# Fitting a Minibinder to a Glyoxalase-like Domain, Residue by Residue

The target is a glyoxalase-like domain protein from Actinomycetes, and the binder is a minibinder of 81 residues.

Target sequence: MSNSNSARVTLLVLYTPQLDECRRFYENLGLRFTPERHGQGPDHYAAVLDDGTVFELYPARPDRRTDDLRLGLAIDGTTAVPPLAQGRHLLTDPDGRTVEVHAS

Starting binder sequence: KGYEIVPQDYDEENRYFTAVAKKGDKIVIYFSVNMNKKKLYVIYGSKDGAKTEKYELDEDISEDEAIELREKLAEKYIKEN

Every structure and every verdict on binding below comes from structure prediction; nothing here has been measured.

## Strand 5 against the target's Leu91–Pro94 strand

Trial 1 makes three swaps in the starting design: glutamine 8 to tyrosine, tyrosine 16 to asparagine and threonine 52 to glutamine. The result is a poorer predicted binder, so the starting design remains the best design so far. Binder Tyr16 lies against Asp20 and Glu21 on a target helix, while Asn16 only grazes that helix. On strand 5, Gln52 keeps Thr52's hydrogen bond to the backbone of target Thr92 but no longer packs against Thr92 itself. Losing the aromatic ring at 16 may hurt, but the three swaps cannot be separated.

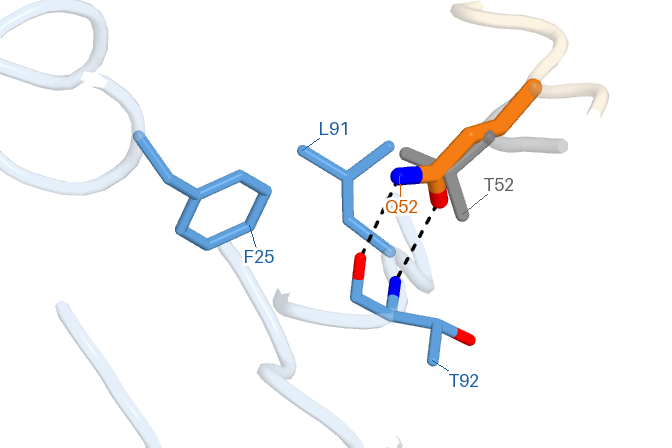
Threonine 52 to glutamine, near target residues Phe25, Leu91 and Thr92; the old side chain is gray, the new one orange and the target's residues blue. Throughout, dashed lines are the polar contacts of just the one model drawn; the text follows the consensus of the predictions, so the two can differ.

Trial 2 makes one swap at the same strand 5 position, threonine 52 to serine. This is a far better predicted binder, and it becomes the best design so far. Ser52 keeps the hydrogen bond to the backbone of target Thr92 but gives up threonine's packing against Leu91 and Thr92. Fewer contacts do not explain a large gain. Perhaps a smaller polar side chain simply suits this tight strand-to-strand contact.

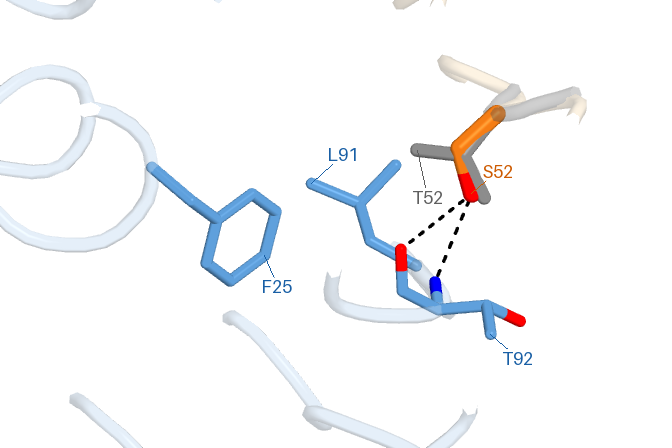
Threonine 52 to serine, beside target residues Phe25, Leu91 and Thr92.

Trial 3 changes three strand 5 residues together: lysine 51 to isoleucine, serine 52 to histidine and lysine 54 to isoleucine. The predicted effect is strongly negative, and the best design so far is kept. Before the swaps, Ser52 and Lys54 hydrogen-bond to the backbone of target Thr92 and Pro94, while Lys51 just brushes Leu91. Afterwards the model finds no placement it can trust, so there are no new contacts to read. Isoleucine's side chain cannot hydrogen-bond, which may be part of the problem at 54, though the trial does not isolate it.

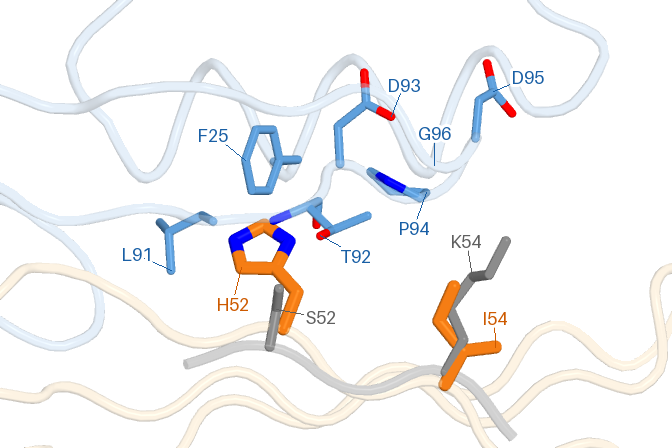
Serine 52 to histidine and lysine 54 to isoleucine, laid onto the earlier design's pose near target residues Leu91, Thr92, Asp93 and Pro94.

## Position 16 against the Asp20–Glu21 helix

Trial 4 turns to strand 2, with tyrosine 16 to arginine. It is a poorer predicted binder, and the best design so far does not change. Arg16 still packs against target Asp20 and Glu21, and adds a salt bridge with Asp20. Meanwhile binder Lys37 loses its salt bridge with Glu21 and its hydrogen bond to the backbone of Pro17. The new charge pair probably does not repay those losses.

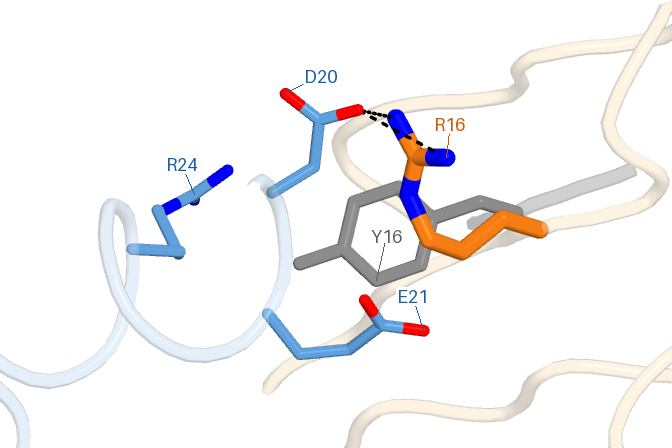
Tyrosine 16 to arginine, facing target residues Asp20, Glu21 and Arg24.

Trial 5 tries tyrosine 16 to isoleucine. The prediction falls a long way, making this a far poorer predicted binder, and the swap is dropped. Ile16 reaches Glu21 but not Asp20. Elsewhere, Lys37 again loses its salt bridge with Glu21, and binder Ile27 no longer rests on Pro83. A greasy side chain is likely a weak partner for two acidic residues, whereas tyrosine offers both a ring and a polar hydroxyl.

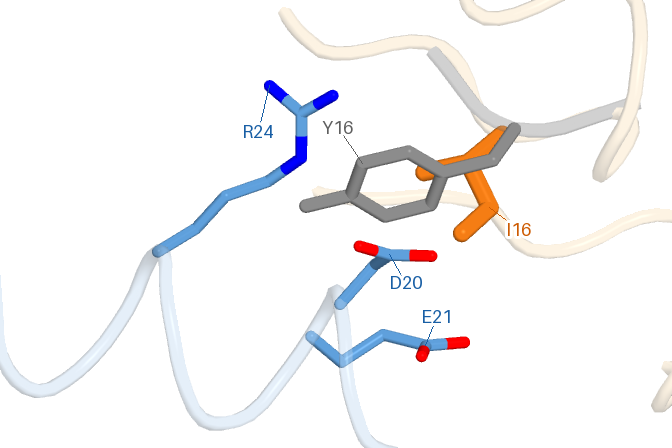
Tyrosine 16 to isoleucine, with target residues Asp20, Glu21 and Arg24.

## The greasy middle and its borders

Trial 6 trims a strand 4 residue, isoleucine 43 to valine. The predicted effect is close to neutral, so the best design so far stays in place. Ile43 packs against target Phe25 and Pro82; Val43 holds on to Pro82 but loses Phe25. Both side chains are greasy and similar in size, which may be why so little changes.

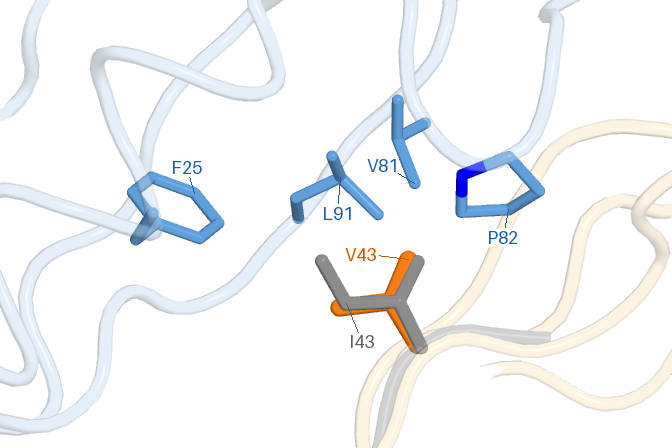
Isoleucine 43 to valine, among target residues Phe25, Val81, Pro82 and Leu91.

Trial 7 combines tyrosine 16 to isoleucine, isoleucine 27 to leucine and serine 52 to isoleucine. It is a far poorer predicted binder, and none of the three swaps is carried forward. In the best design so far, Ile27 on strand 3 nestles against target Val81, Pro82 and Pro83, and Ser52 hydrogen-bonds to the backbone of Thr92. The combined variant has no reliable predicted pose. Isoleucine 16 already does badly alone, and isoleucine 52 cannot make serine's hydrogen bond; leucine 27 cannot be judged separately.

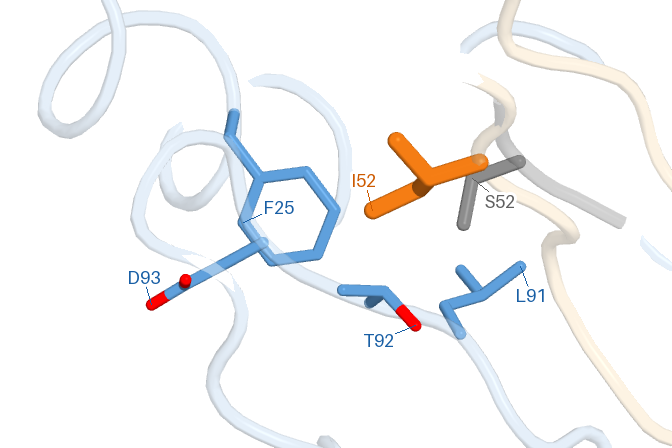
Serine 52 to isoleucine, laid onto the earlier design's pose near target residues Phe25, Leu91, Thr92 and Asp93.

Trial 8 makes a single strand 5 swap, lysine 51 to methionine. The predicted effect is negative, and large. The best design so far holds its place. Lys51 has only a glancing contact with target Leu91, and so does Met51. The one recorded loss is elsewhere, where Ile27 comes off Pro83. These contacts do not account for so big a drop, though losing lysine's positive charge may matter.

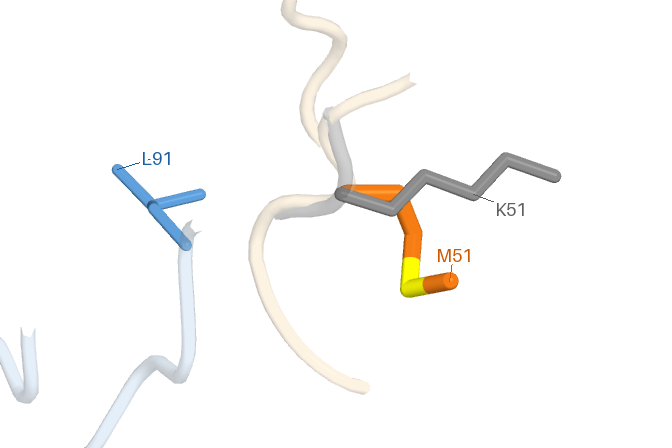
Lysine 51 to methionine, next to target residue Leu91.

## Position 9 and target Arg24

Trial 9 brings together aspartate 9 to arginine, tyrosine 16 to leucine and lysine 51 to glutamate. This makes a far poorer predicted binder, and the best design so far is retained. On strand 1, Asp9 forms a salt bridge with target Arg24. Arginine at 9 would instead set positive charge against positive charge, a plausible source of trouble. The prediction offers no dependable pose, however, and the other two swaps may share the blame.

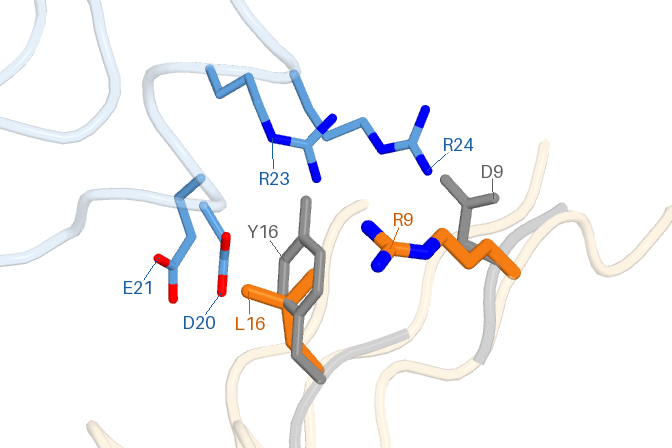
Aspartate 9 to arginine and tyrosine 16 to leucine, laid onto the earlier design's pose around target residues Asp20, Glu21 and Arg24.

Trial 10 tests a milder change there, aspartate 9 to asparagine. The predicted effect is roughly nil, and the best design so far is unchanged. Asn9 replaces the salt bridge with a hydrogen bond to target Arg24 and also packs against it. A neutral polar side chain seems able to stand in for the acid here.

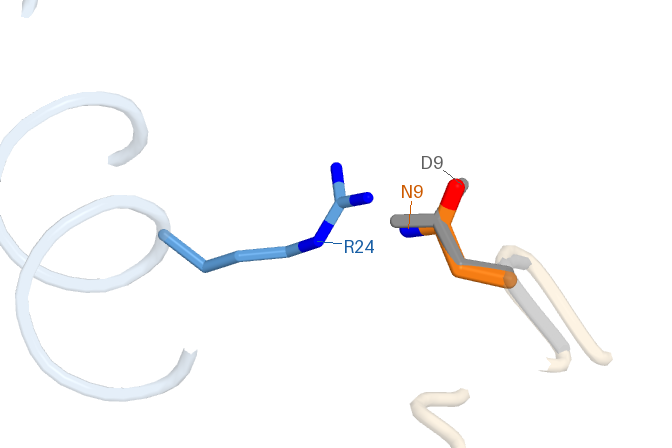
Aspartate 9 to asparagine, opposite target residue Arg24.

## Positions 54 and 41 around Pro94

Trial 11 returns to strand 5 with lysine 54 to histidine. It is a better predicted binder and becomes the best design so far. Lys54 hydrogen-bonds to the backbone of target Pro94. His54 hydrogen-bonds to the backbone of Asp93 instead, and packs against Thr92 and Pro94. Ser52 also gains a hydrogen bond to Thr92, while Tyr41 loses its packing there. Histidine's ring may help by combining polar and packing contacts.

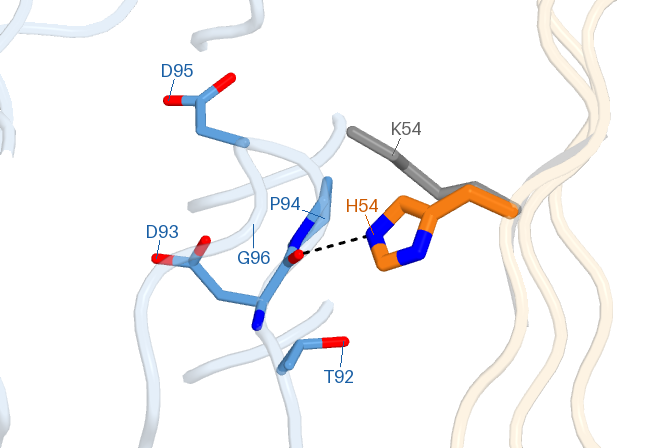
Lysine 54 to histidine, near target residues Thr92, Asp93 and Pro94.

Trial 12 takes a hydroxyl off strand 4, tyrosine 41 to phenylalanine. Alone, this gives a poorer predicted binder, so the best design so far keeps Tyr41. Phe41 still packs against target Phe25, Asp93 and Pro94, and touches Thr92 as well. What disappears is tyrosine's hydrogen bond to the backbone of Thr92, a likely cost of losing the hydroxyl.

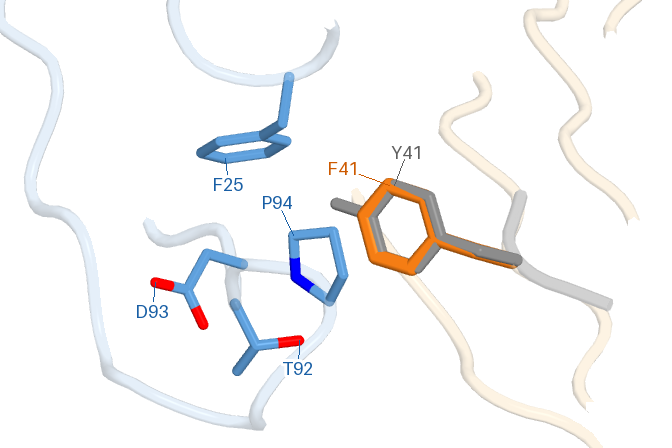
Tyrosine 41 to phenylalanine, with target residues Phe25, Thr92, Asp93 and Pro94.

## The helix-facing side and its charges

Trial 13 makes one swap on strand 3, tyrosine 30 to aspartate. The outcome is a far poorer predicted binder, and the swap is not kept. Tyr30 lies across target Arg24, Asn28 and Val81. Asp30 forms a salt bridge with Arg24 and a hydrogen bond to Asn28, but its contact with Val81 is gone, as is that of Ile27 with Pro83. The new polar contacts probably cannot replace the broad aromatic ring.

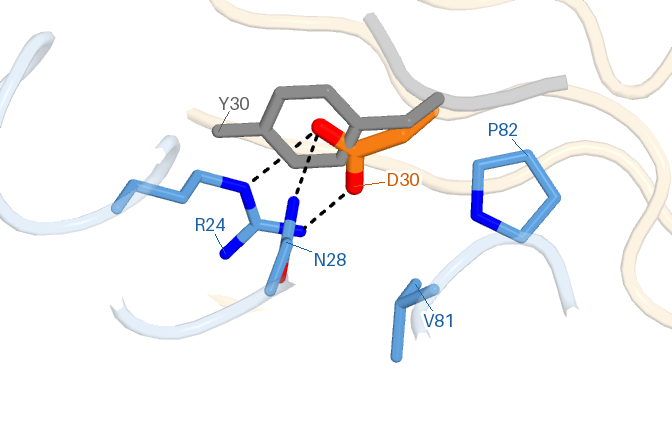
Tyrosine 30 to aspartate, amid target residues Arg24, Asn28, Val81 and Pro82.

Trial 14 joins asparagine 14 to lysine, tyrosine 41 to phenylalanine and isoleucine 43 to valine. Together they make a better predicted binder, which becomes the best design so far. In a binder loop, Asn14 only skims target Asp20, whereas Lys14 packs against it and forms a salt bridge. Phe41 again lacks tyrosine's hydrogen bond, and Val43 keeps both Phe25 and Pro82. Since the swaps at 41 and 43 bring no gain when tried alone, opposite charges at 14 may well contribute, but no trial isolates that swap.

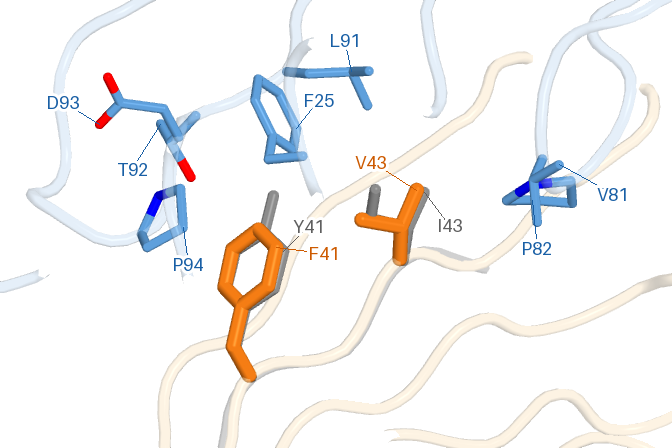
Tyrosine 41 to phenylalanine and isoleucine 43 to valine, near target residues Phe25, Pro82, Thr92 and Pro94.

Trial 15 applies lysine 14 to phenylalanine, asparagine 34 to lysine and lysine 51 to tyrosine. The predicted effect is strongly negative, and the best design so far survives intact. Lys14 gives up its salt bridge with target Asp20, and Asn34 on strand 3 its hydrogen bond to Glu21. No trustworthy arrangement emerges to show what replaces them. Removing the positive charge at 14 may hurt, but the trial cannot divide the loss among its swaps.

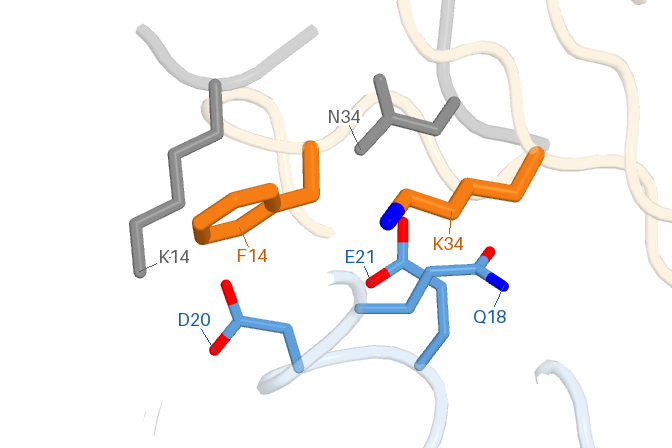
Lysine 14 to phenylalanine and asparagine 34 to lysine, laid onto the earlier design's pose by target residues Gln18, Asp20 and Glu21.

Trial 16 looks at strand 3 alone, asparagine 34 to threonine. It is a far poorer predicted binder, and Asn34 stays. Asn34 hydrogen-bonds to target Glu21. Threonine is also polar but smaller, and may fail to keep that bond. With the binder's position left uncertain by the model, this remains a guess.

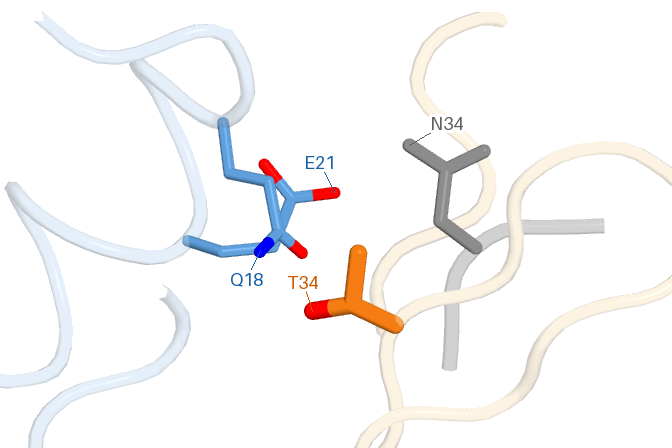
Asparagine 34 to threonine, laid onto the earlier design's pose by target residues Gln18 and Glu21.

Trial 17 swaps lysine 14 to leucine. The predicted effect is negative, and the best design so far keeps Lys14. Leu14 loses the salt bridge and has little more than a passing contact with target Asp20. An uncharged, greasy side chain is probably a poor match for an acidic residue.

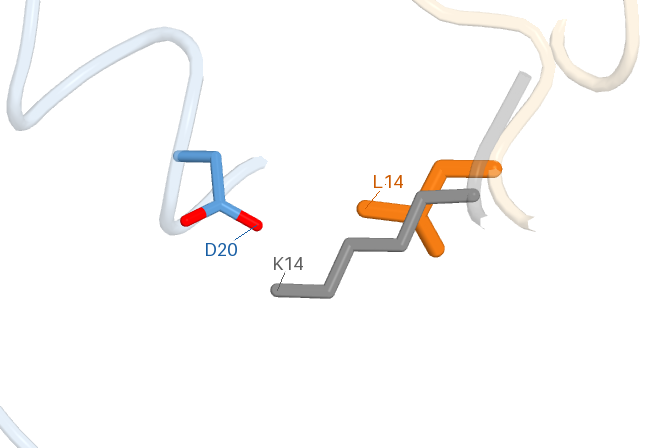
Lysine 14 to leucine, beside target residue Asp20.

## The finished interface

The overall best is the design from trial 14, a far better predicted binder than the starting design. It carries Lys14, Phe41, Val43, Ser52 and His54.

Final binder sequence: KGYEIVPQDYDEEKRYFTAVAKKGDKIVIYFSVNMNKKKLFVVYGSKDGAKSEHYELDEDISEDEAIELREKLAEKYIKEN

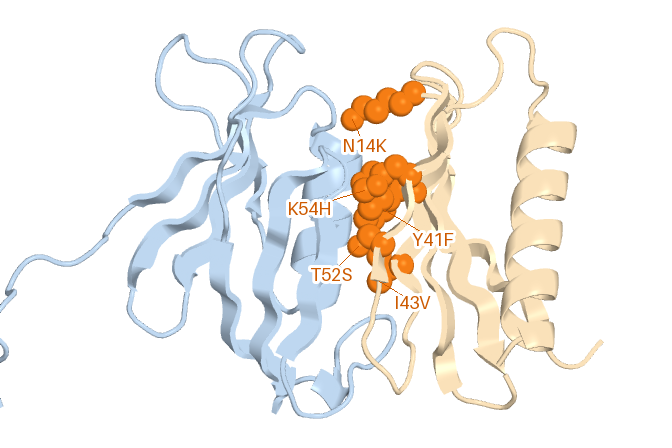
The whole final complex, with the target in pale blue, the binder in pale orange and the side chains that differ from the start as orange spheres.

## What this target wants from a binder

On the target's acidic helix, the predictions favor tyrosine at 16, against Asp20 and Glu21; every replacement tried does worse, alone or in company. They also favor lysine at 14, near Asp20, and asparagine at 34, near Glu21. Position 9 should offer Arg24 an acid or a neutral polar group; arginine there looks risky, though it was tried only alongside other swaps.

In the middle, an aromatic ring at 30 covers Arg24, Asn28 and Val81, and aspartate is a poor substitute. Position 43 accepts isoleucine or valine against Pro82. Ile27 fills the Val81–Pro83 surface, but leucine has no separate test. At 41, an aromatic ring suits Phe25 and Pro94; whether tyrosine or phenylalanine is preferable seems to depend on the rest of the design.

Along the Leu91–Pro94 strand, the predictions favor small, polar serine at 52 and histidine at 54, which pairs ring packing with a hydrogen bond. Larger side chains at 52 appear only in losing combinations, so the case against them is suggestive. Lysine 51 is best left alone, even though its contacts do not show why.

The broad lesson is to meet acidic residues with positive or polar groups, keep rings where they cover a mixed surface, and avoid trading polar contacts at the edges for grease.